The target was an N-acetyltransferase from Sphingobacterium.

Target sequence: MLKLPLREFPIIPGKRITLREIQPTDLLDILDISYYDGQKASTVEQAAAMQNLIQQNYHEGSSVHWGIALNDSNILAGTCGYYRGFEKEAGELGCILLPQFYGKGFMTEAMNLAIEYGKNTLRLKRIWAETSNSNQAAINLLNRLGFKKTADLEEDEVIYDYVY

Starting minibinder: MTIKEWFKRAPFRRRRQFRRFLRRLARRGDSEADEAWGYVIIVEAGMPPSEASPEEVARLEAIARRLLAEFEEKYPE

This is the structural model for those sequences.
């Protein structure tokens, strides 16, 4: 597995979006989707703290998080990345959009870019995702992206693994 | 030991375990654990609590230290 951090933060260009480093000027735009360890920020101060922790974790080699930037405006439509450490060369993939960007294919493009990067650049041996059994939209997307259900967890959570 | 000093010394796994301990208590309705979670994430990030009076910071620190002691007793290294 390629070790993080890199000399330069990885930028992953796509057709309509680019995965780029989240900047302080993005914070207000993504406030409503700012999460850390599955808990949502309830204040701007908490959201700022989460971004600082995300940067610290990247520099420790424990994660990589991107903003999903629209190519035409550089505004973030959402966030995605590999979250909770890289134990056994595995990465937990996550992606979330702001509601106004739903249904436009942005999450599919972002996740495909992150999967390609995790597989071919990071050389992860496993890419997995966790979601709720009740989140049918996420499950449908994971199935379309080539993931298969591999485990049930407590509190109605499920694990899906990308099929190499 | 202050919360800041604890987070400086603790490995990633222990820092995450403590935050999850607080989250679990908060989800069960412990309002002090909910306040502590918000406080510790700001402190771990290295940020001053800019919207809290010194008295409120002292109160949150006391709550967080008490819950940290409970965490360490329940989940020793």
């Amino acid at each position: 597995m390629l070790k993080l951090p890199l000399r330069e933060f990885p930028i992953i260009p796509g057709k309509r979006i680019t995965l780029r480093e989240i900047q302080p000027t993005d914070l207000l735009d993504i406030l409503d989707i700012s999460y850390y360890d599955g808990q949502k920020a309830s204040t701007v101060e908490q959201a700022a703290a989460m971004q600082n922790l995300i940067q610290q974790n990247y520099h420790e080699g424990s994660s990589v998080h991107w903003g999903i930037a629209l190519n035409d405006s550089n505004i973030l439509a959402g966030t995605c990345g590999y979250y909770r450490g890289f134990e056994k060369e595995a990465g937990e993939l996550g992606c979330i959009l702001l509601p106004q960007f739903y249904g436009k294919g942005f999450m599919t493009e972002a996740m495909n870019l992150a999967i390609e990067y995790g597989k071919n650049t990071l050389r992860l041996k496993r890419i997995w995702a966790e979601t709720s059994n009740s989140n049918q939209a996420a499950i449908n997307l994971l199935n379309r992206l080539g993931f298969k259900k591999t485990a049930d967890l407590e509190e109605d959570e499920v694990i899906y693994d990308y099929v190499y | 030991m202050t919360i800041k000093e604890w987070f400086k010394r603790a490995p990633f796994r222990r820092r995450r375990q403590f935050r999850r301990f607080l989250r679990r208590l908060a989800r069960r309705g412990d309002s002090e654990a909910d306040e502590a979670w918000g406080y510790v994430i700001i402190v771990e990030a290295g940020m001053p609590p800019s919207e809290a009076s010194p008295e409120e910071v002292a109160r949150l620190e006391a709550i967080a230290r008490r819950l940290l002691a409970e965490f360490e007793e329940k989940y020793p290294e």

All structures and outcomes here were predicted rather than measured, and real binding may differ.

## Variant 1: R16K

The binder's Arg16, in helix 2, lay against the target's like-charged Arg84. With R16K, binding was predicted to stay about the same, so the starting design remained the baseline, the best design so far. Lysine hydrogen-bonded to the Arg84 backbone but kept the positive charge, which may have limited any benefit.

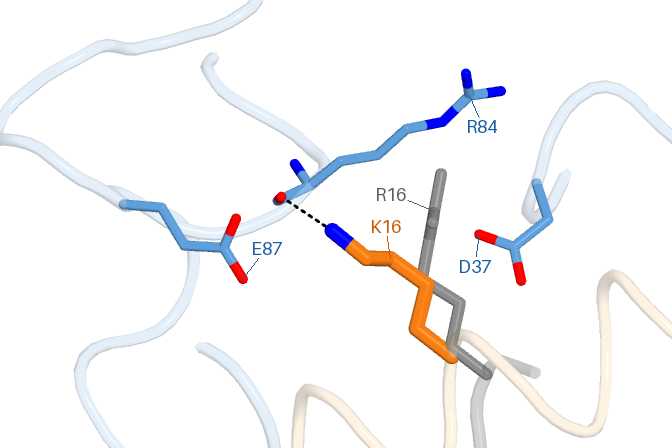
R16K near target Asp37, Arg84 and Glu87, with the old side chain gray, the new one orange and target residues blue. Throughout, dashed lines are the polar contacts of just the one model drawn; the text goes by what most predictions agree on, which may be fewer bonds.

## Variant 2: G38S

The binder's Gly38, in helix 3, grazed target Gln46. The G38S variant was expected to bind about as tightly as the baseline and was set aside. Serine hydrogen-bonded to Gln46, perhaps merely replacing a bond to water.

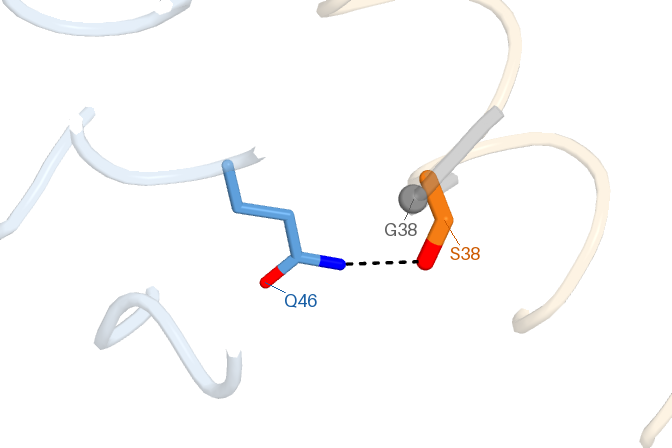
G38S beside target Gln46.

## Variant 3: R15S

In helix 2, the binder's Arg15 formed a salt bridge with target Glu60. R15S left the modelled association essentially unaltered and was not kept. Serine made no lasting contact, so the bridge seemed dispensable in this design.

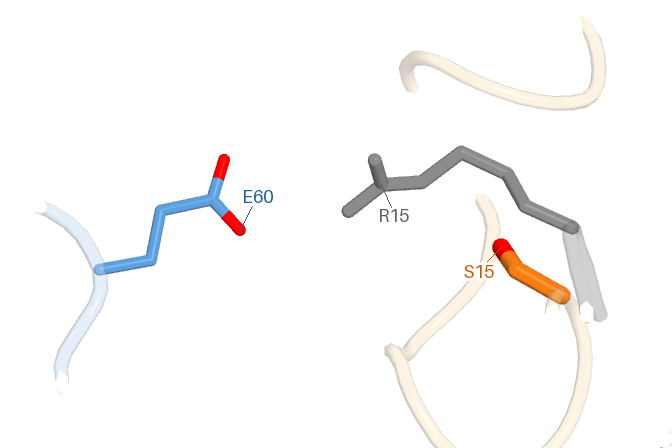
R15S with target Glu60.

## Variant 4: I42E/E44H

In the binder's helix 3, Ile42 touched target Glu45, and Glu44 touched target Leu53. With I42E/E44H, binding was predicted to weaken, and the baseline stood. The binder could not be placed reliably. Repulsion between the new glutamate and target Glu45 was plausible, but neither edit was tested alone.

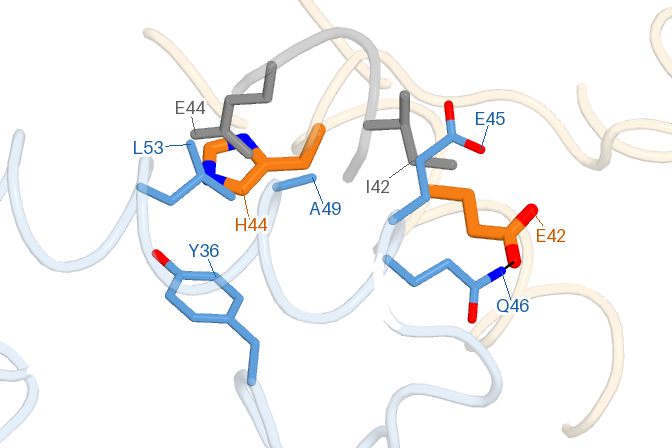
I42E/E44H among target Tyr36, Glu45, Gln46, Ala49 and Leu53.

## Variant 5: R23L/I42Y

The binder's Arg23, in helix 2, hydrogen-bonded to the target's Asp37 backbone, touched its Gln39 and lay near its Arg84. Binder Ile42 met target Glu45. The R23L/I42Y variant was expected to bind more tightly and became the baseline.

Leucine rested against target Asp37 and Gln39, while tyrosine spanned target Glu45 and Ala49. Less repulsion from Arg84, broader packing by the ring, or both could have helped.

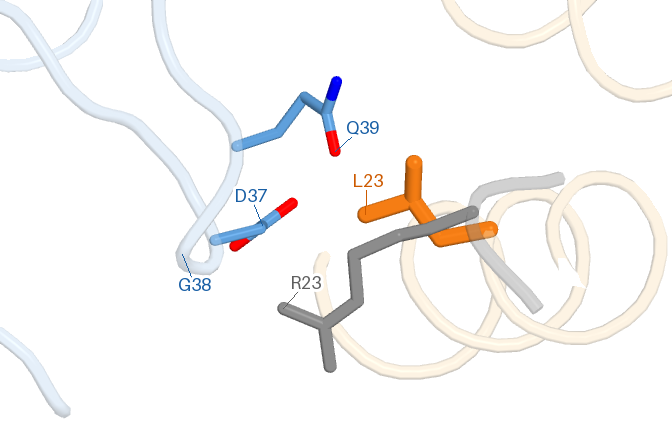
R23L beside target Asp37, Gly38 and Gln39.

## Variant 6: R19E/M47Y

The binder's Arg19, in helix 2, touched target Tyr36 and formed a salt bridge with target Asp37. Its loop residue Met47 covered target Ala48, Ala49 and Asn52. R19E/M47Y weakened the predicted association and was dropped. Tyrosine kept methionine's partners, whereas glutamate put a negative charge beside Asp37, making the charge reversal the likelier, though unproven, cause.

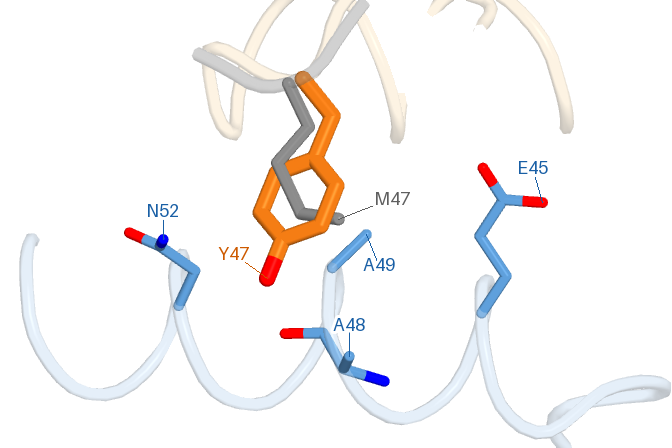
M47Y near target Glu45, Ala48, Ala49 and Asn52.

## Variant 7: R20L

The binder's Arg20, in helix 2, only brushed target Asp37. With R20L, binding was predicted to strengthen, and the edit joined the baseline. Leucine settled against Asp37, which also gained a hydrogen bond from binder Trp37. A compact, uncharged side chain probably fitted this target loop better than another flexible arginine.

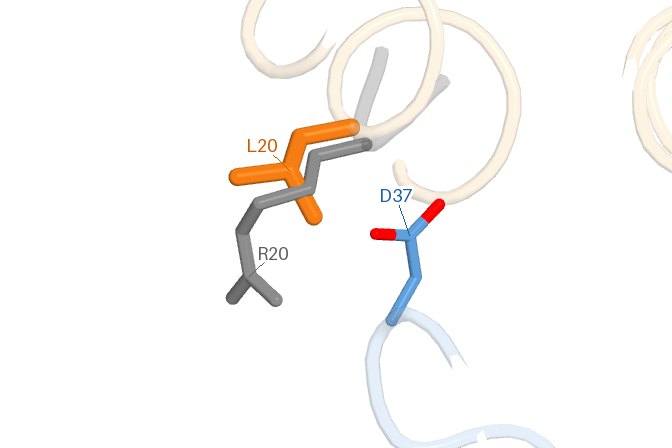
R20L beside target Asp37.

## Variant 8: F12I

In helix 2, the binder's Phe12 lay across target Asn57, Ser62, Arg84 and Gly85. The F12I variant was expected to bind far less tightly and was discarded. Isoleucine reached only Asn57 and Ser62, and binder Leu23 and Trp37 lost interactions with target Asp37. The flat ring apparently spanned a surface that a shorter, branched side chain could not.

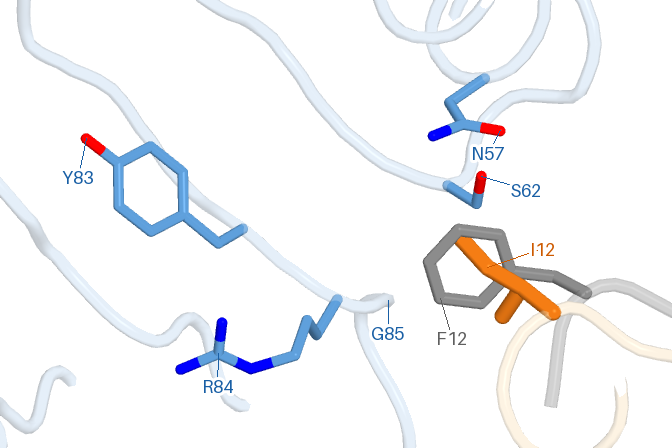
F12I among target Asn57, Ser62, Tyr83, Arg84 and Gly85.

## Variant 9: E44T

The binder's Glu44 leaned on target Leu53 while its backbone hydrogen-bonded to target Gln56. E44T weakened the computed association and was not kept. Threonine retained that bond but lost Leu53, and binder Ala45 lost its own backbone bond to Gln56. Threonine's short reach and poorer fit in helices may both have mattered.

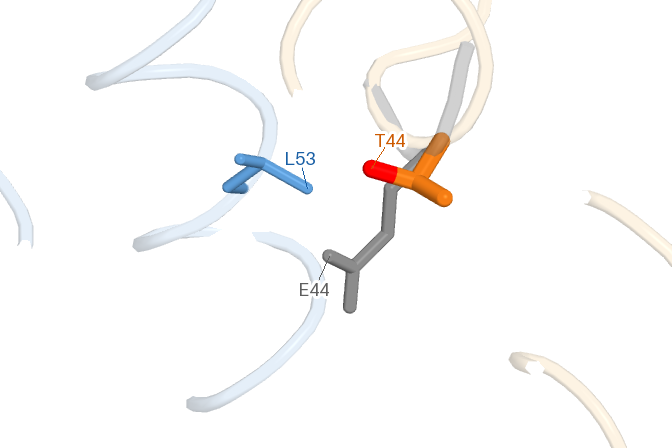
E44T with target Leu53.

## Variant 10: R15M/S50Q/E51L

The binder's Arg15 paired with target Glu60. In the loop after helix 3, Ser50 hydrogen-bonded to target Glu45 through both backbone and side chain, while Glu51 had no steady partner. With R15M/S50Q/E51L, binding was predicted to weaken greatly, and the baseline stood. No dependable bound arrangement emerged, so the loss could not be traced to any one edit.

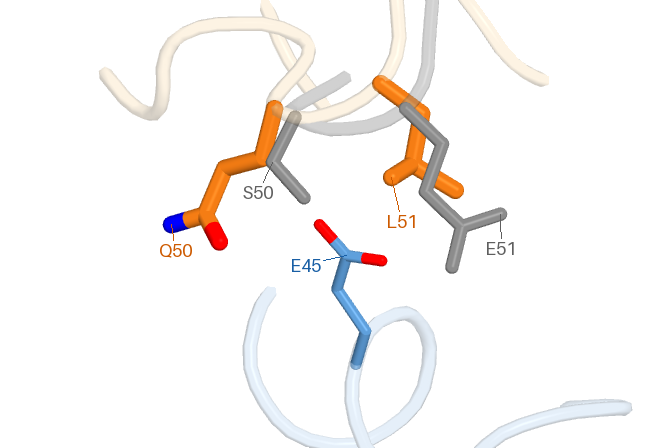
S50Q/E51L near target Glu45.

## Variant 11: R15Q

R15Q changed only the binder arginine that paired with target Glu60. This variant was expected to bind far less tightly and was dropped. Glutamine found no stable partner, binder Ile41 and Ala45 lost target Leu53, and binder Trp37 lost its hydrogen bond to target Asp37.

Since serine had been tolerated here, the missing salt bridge was not a sufficient explanation. The newer baseline may have relied more on Arg15 for positioning.

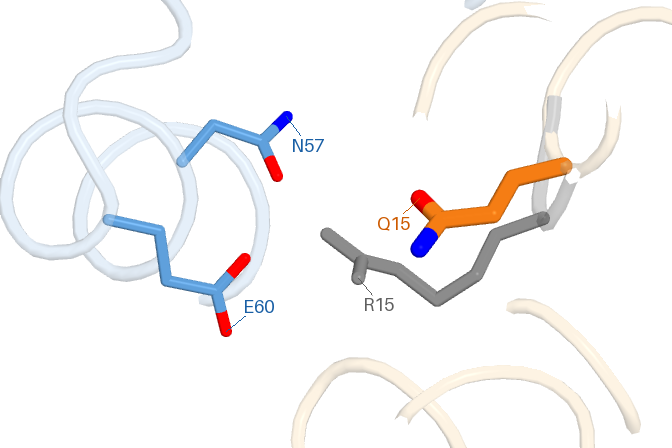
R15Q near target Asn57 and Glu60.

## Variant 12: L20K/L23T/I41V

The binder's Leu20 and Leu23 together covered target Asp37 and Gln39, and its Ile41, in helix 3, touched target Tyr36 and Leu53. L20K/L23T/I41V greatly weakened the modelled association and was discarded. Lysine made no lasting contact, threonine held only Gln39, adding a hydrogen bond, and valine merely skimmed the target. Lost nonpolar packing was a likely cause, though each edit's share was unknown.

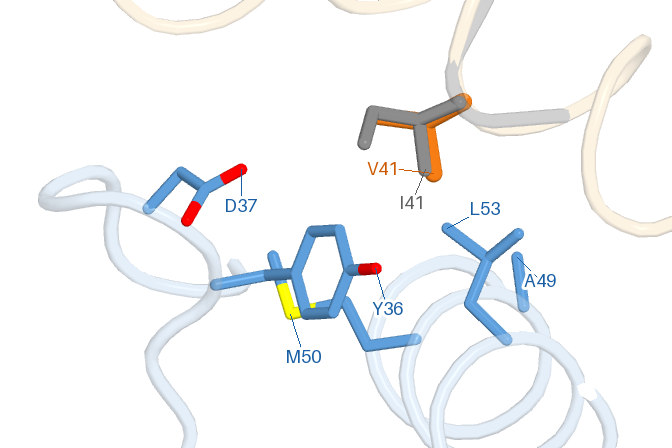
I41V among target Tyr36, Asp37, Ala49, Met50 and Leu53.

## Variant 13: F12Y/R16G/E44W

The binder's Phe12 covered the patch around target Ser62 and Gly85, its Arg16 touched target Arg84, and its Glu44 met target Leu53 and Gln56. With F12Y/R16G/E44W, binding was predicted to weaken sharply, and none of the edits was kept. The complex was too uncertain to assign contacts. An added hydroxyl, a helix-loosening glycine or a bulky tryptophan could each have interfered.

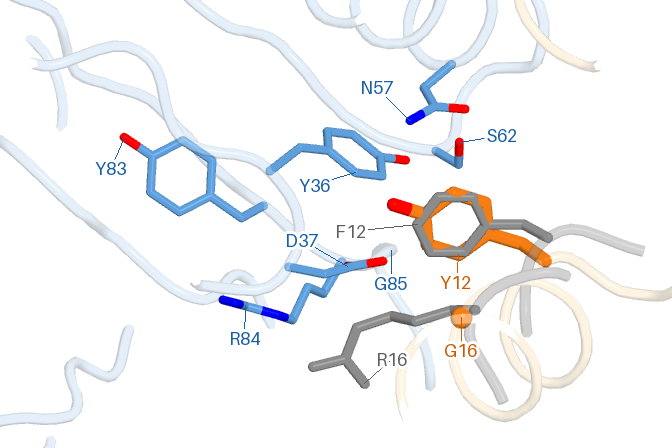
F12Y/R16G with target residues including Asn57, Ser62, Arg84 and Gly85.

## Variant 14: R16Y

The binder's Arg16 still sat against target Arg84. The R16Y variant was expected to bind about as tightly as the baseline, which stayed in place. Tyrosine touched and hydrogen-bonded to Arg84 without repelling it, but binder Leu20 lost target Asp37, possibly cancelling the gain.

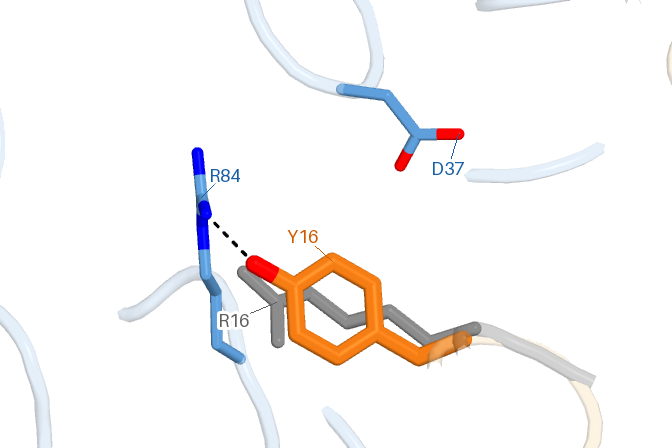
R16Y near target Asp37 and Arg84.

## Variant 15: I3L

The binder's Ile3, in helix 1, had no regular contact with the target. I3L strengthened the predicted association and was carried forward. Leucine also stayed off the interface, although binder Tyr42 gained a hydrogen bond to the target's Gln46 backbone. That bond had also appeared with R16Y without a net benefit, so the contacts left this result unexplained.

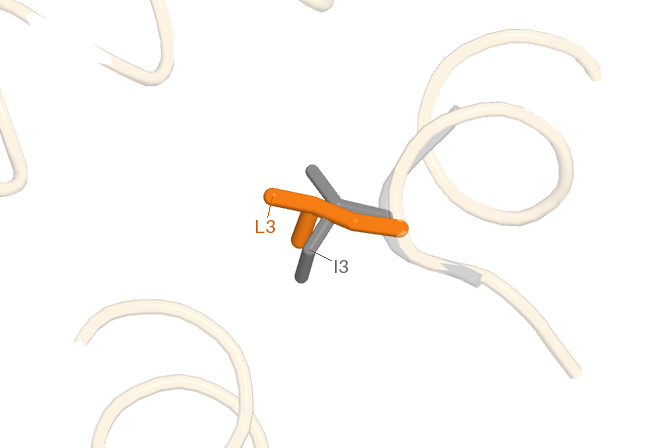
I3L, with no target residue close enough to be drawn.

## Variant 16: G38R/Y42H/P49R

The binder's Gly38 grazed target Gln46, and its loop residue Pro49 grazed target Glu45. Binder Tyr42 covered target Glu45, Gln46 and Ala49 and bonded to the Gln46 backbone. With G38R/Y42H/P49R, binding was predicted to strengthen, and all three edits entered the baseline.

Arg38 lay along target Gln46, hydrogen-bonding to it and to the backbone of target Lys40. His42 kept the ring's packing without its hydrogen bond, and Arg49 hardly met the target. Arg38's long polar reach was a plausible source of the gain, but no variant isolated it.

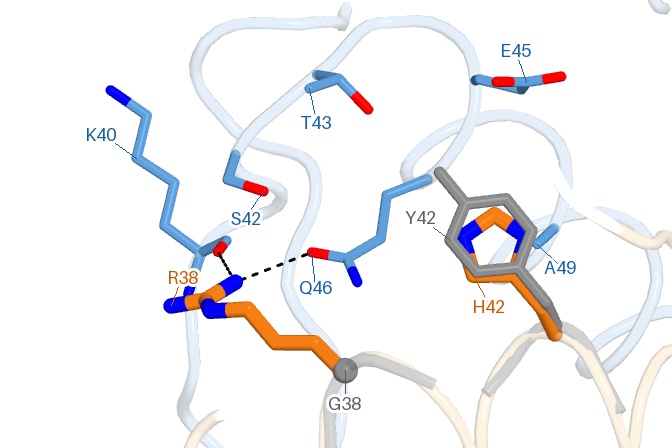
G38R/Y42H with target residues including Lys40, Glu45, Gln46 and Ala49.

## Variant 17: E44L

The binder's Glu44 rested against target Leu53. The E44L variant was expected to bind less tightly and was set aside. Leucine kept that contact and added a backbone hydrogen bond to target Gln56, so the contacts did not account for the decline.

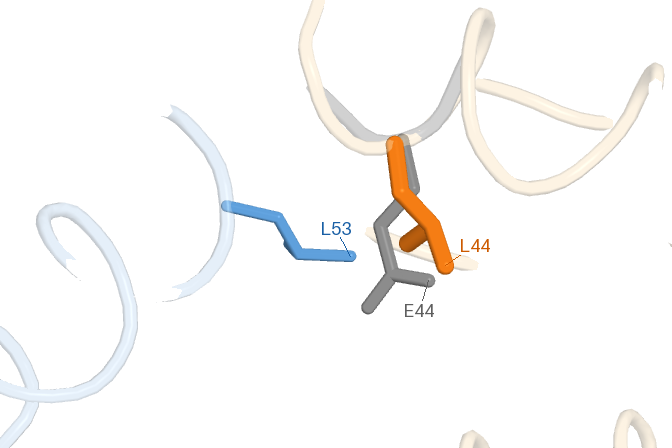
E44L beside target Leu53.

## Variant 18: R27V/I41M

The binder's Arg27, in helix 2, brushed target Gln39, while its Ile41 touched target Tyr36 and Leu53. R27V/I41M greatly weakened the computed association and was dropped. Valine had no steady partner, and methionine kept Tyr36 but traded Leu53 for target Gln46 and Met50. Binder Arg38 also lost its backbone bond to Gln46. Isoleucine's shape may have suited this site better, although R27V could have contributed.

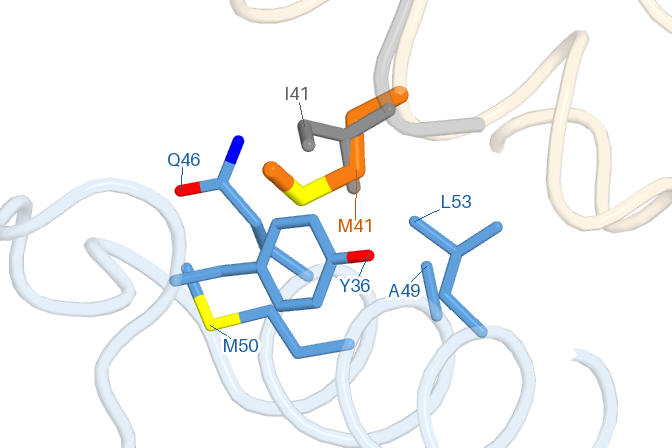
I41M among target Tyr36, Gln46, Ala49, Met50 and Leu53.

## What the predictions favored

The best design was variant 16, which differed from the start by I3L/R20L/R23L/G38R/I42H/P49R. It was predicted to bind far better than the starting design, with a confidently modelled interface.

Final sequence: MTLKEWFKRAPFRRRRQFRLFLLRLARRGDSEADEAWRYVIHVEAGMPRSEASPEEVARLEAIARRLLAEFEEKYPE

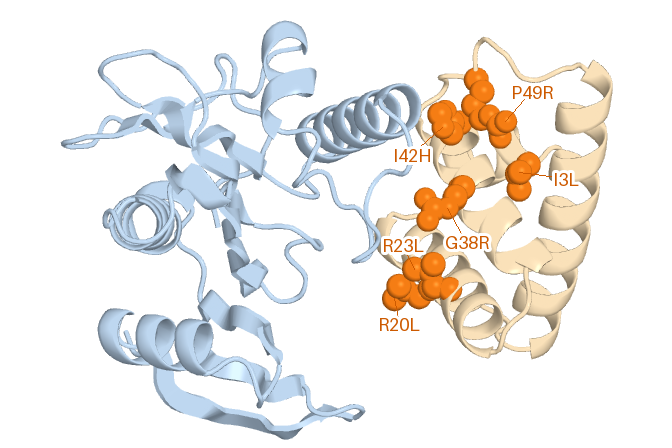
The final complex, with the target pale blue, the binder pale orange and side chains that differ from the start as orange spheres.

On the binder's helix 2, the predictions favored phenylalanine at 12, spanning target Asn57, Ser62, Arg84 and Gly85, and leucines at 20 and 23 against the target's Asp37 loop. Arginines at 13, 15 and 19 paired with target Glu87, Glu60 and Asp37, respectively, while position 16 tolerated lysine or tyrosine.

On helix 3, they favored isoleucine at 41 against target Tyr36 and Leu53, glutamate at 44, a ring at 42 over target Ala49, and a long hydrogen-bond donor at 38 beside target Gln46. Support for these choices at 23, 38, 41 and 42 came only from combined edits. Binder Trp37, Ala45, Met47 and Ser50 completed the interface, and leucine at 3 helped from outside it.

The predictions disfavored removing the ring at binder position 12, glutamine at 15, and threonine or leucine at 44. Less directly, they argued against reshaping Ile41 or placing acidic side chains beside target Asp37 and Glu45.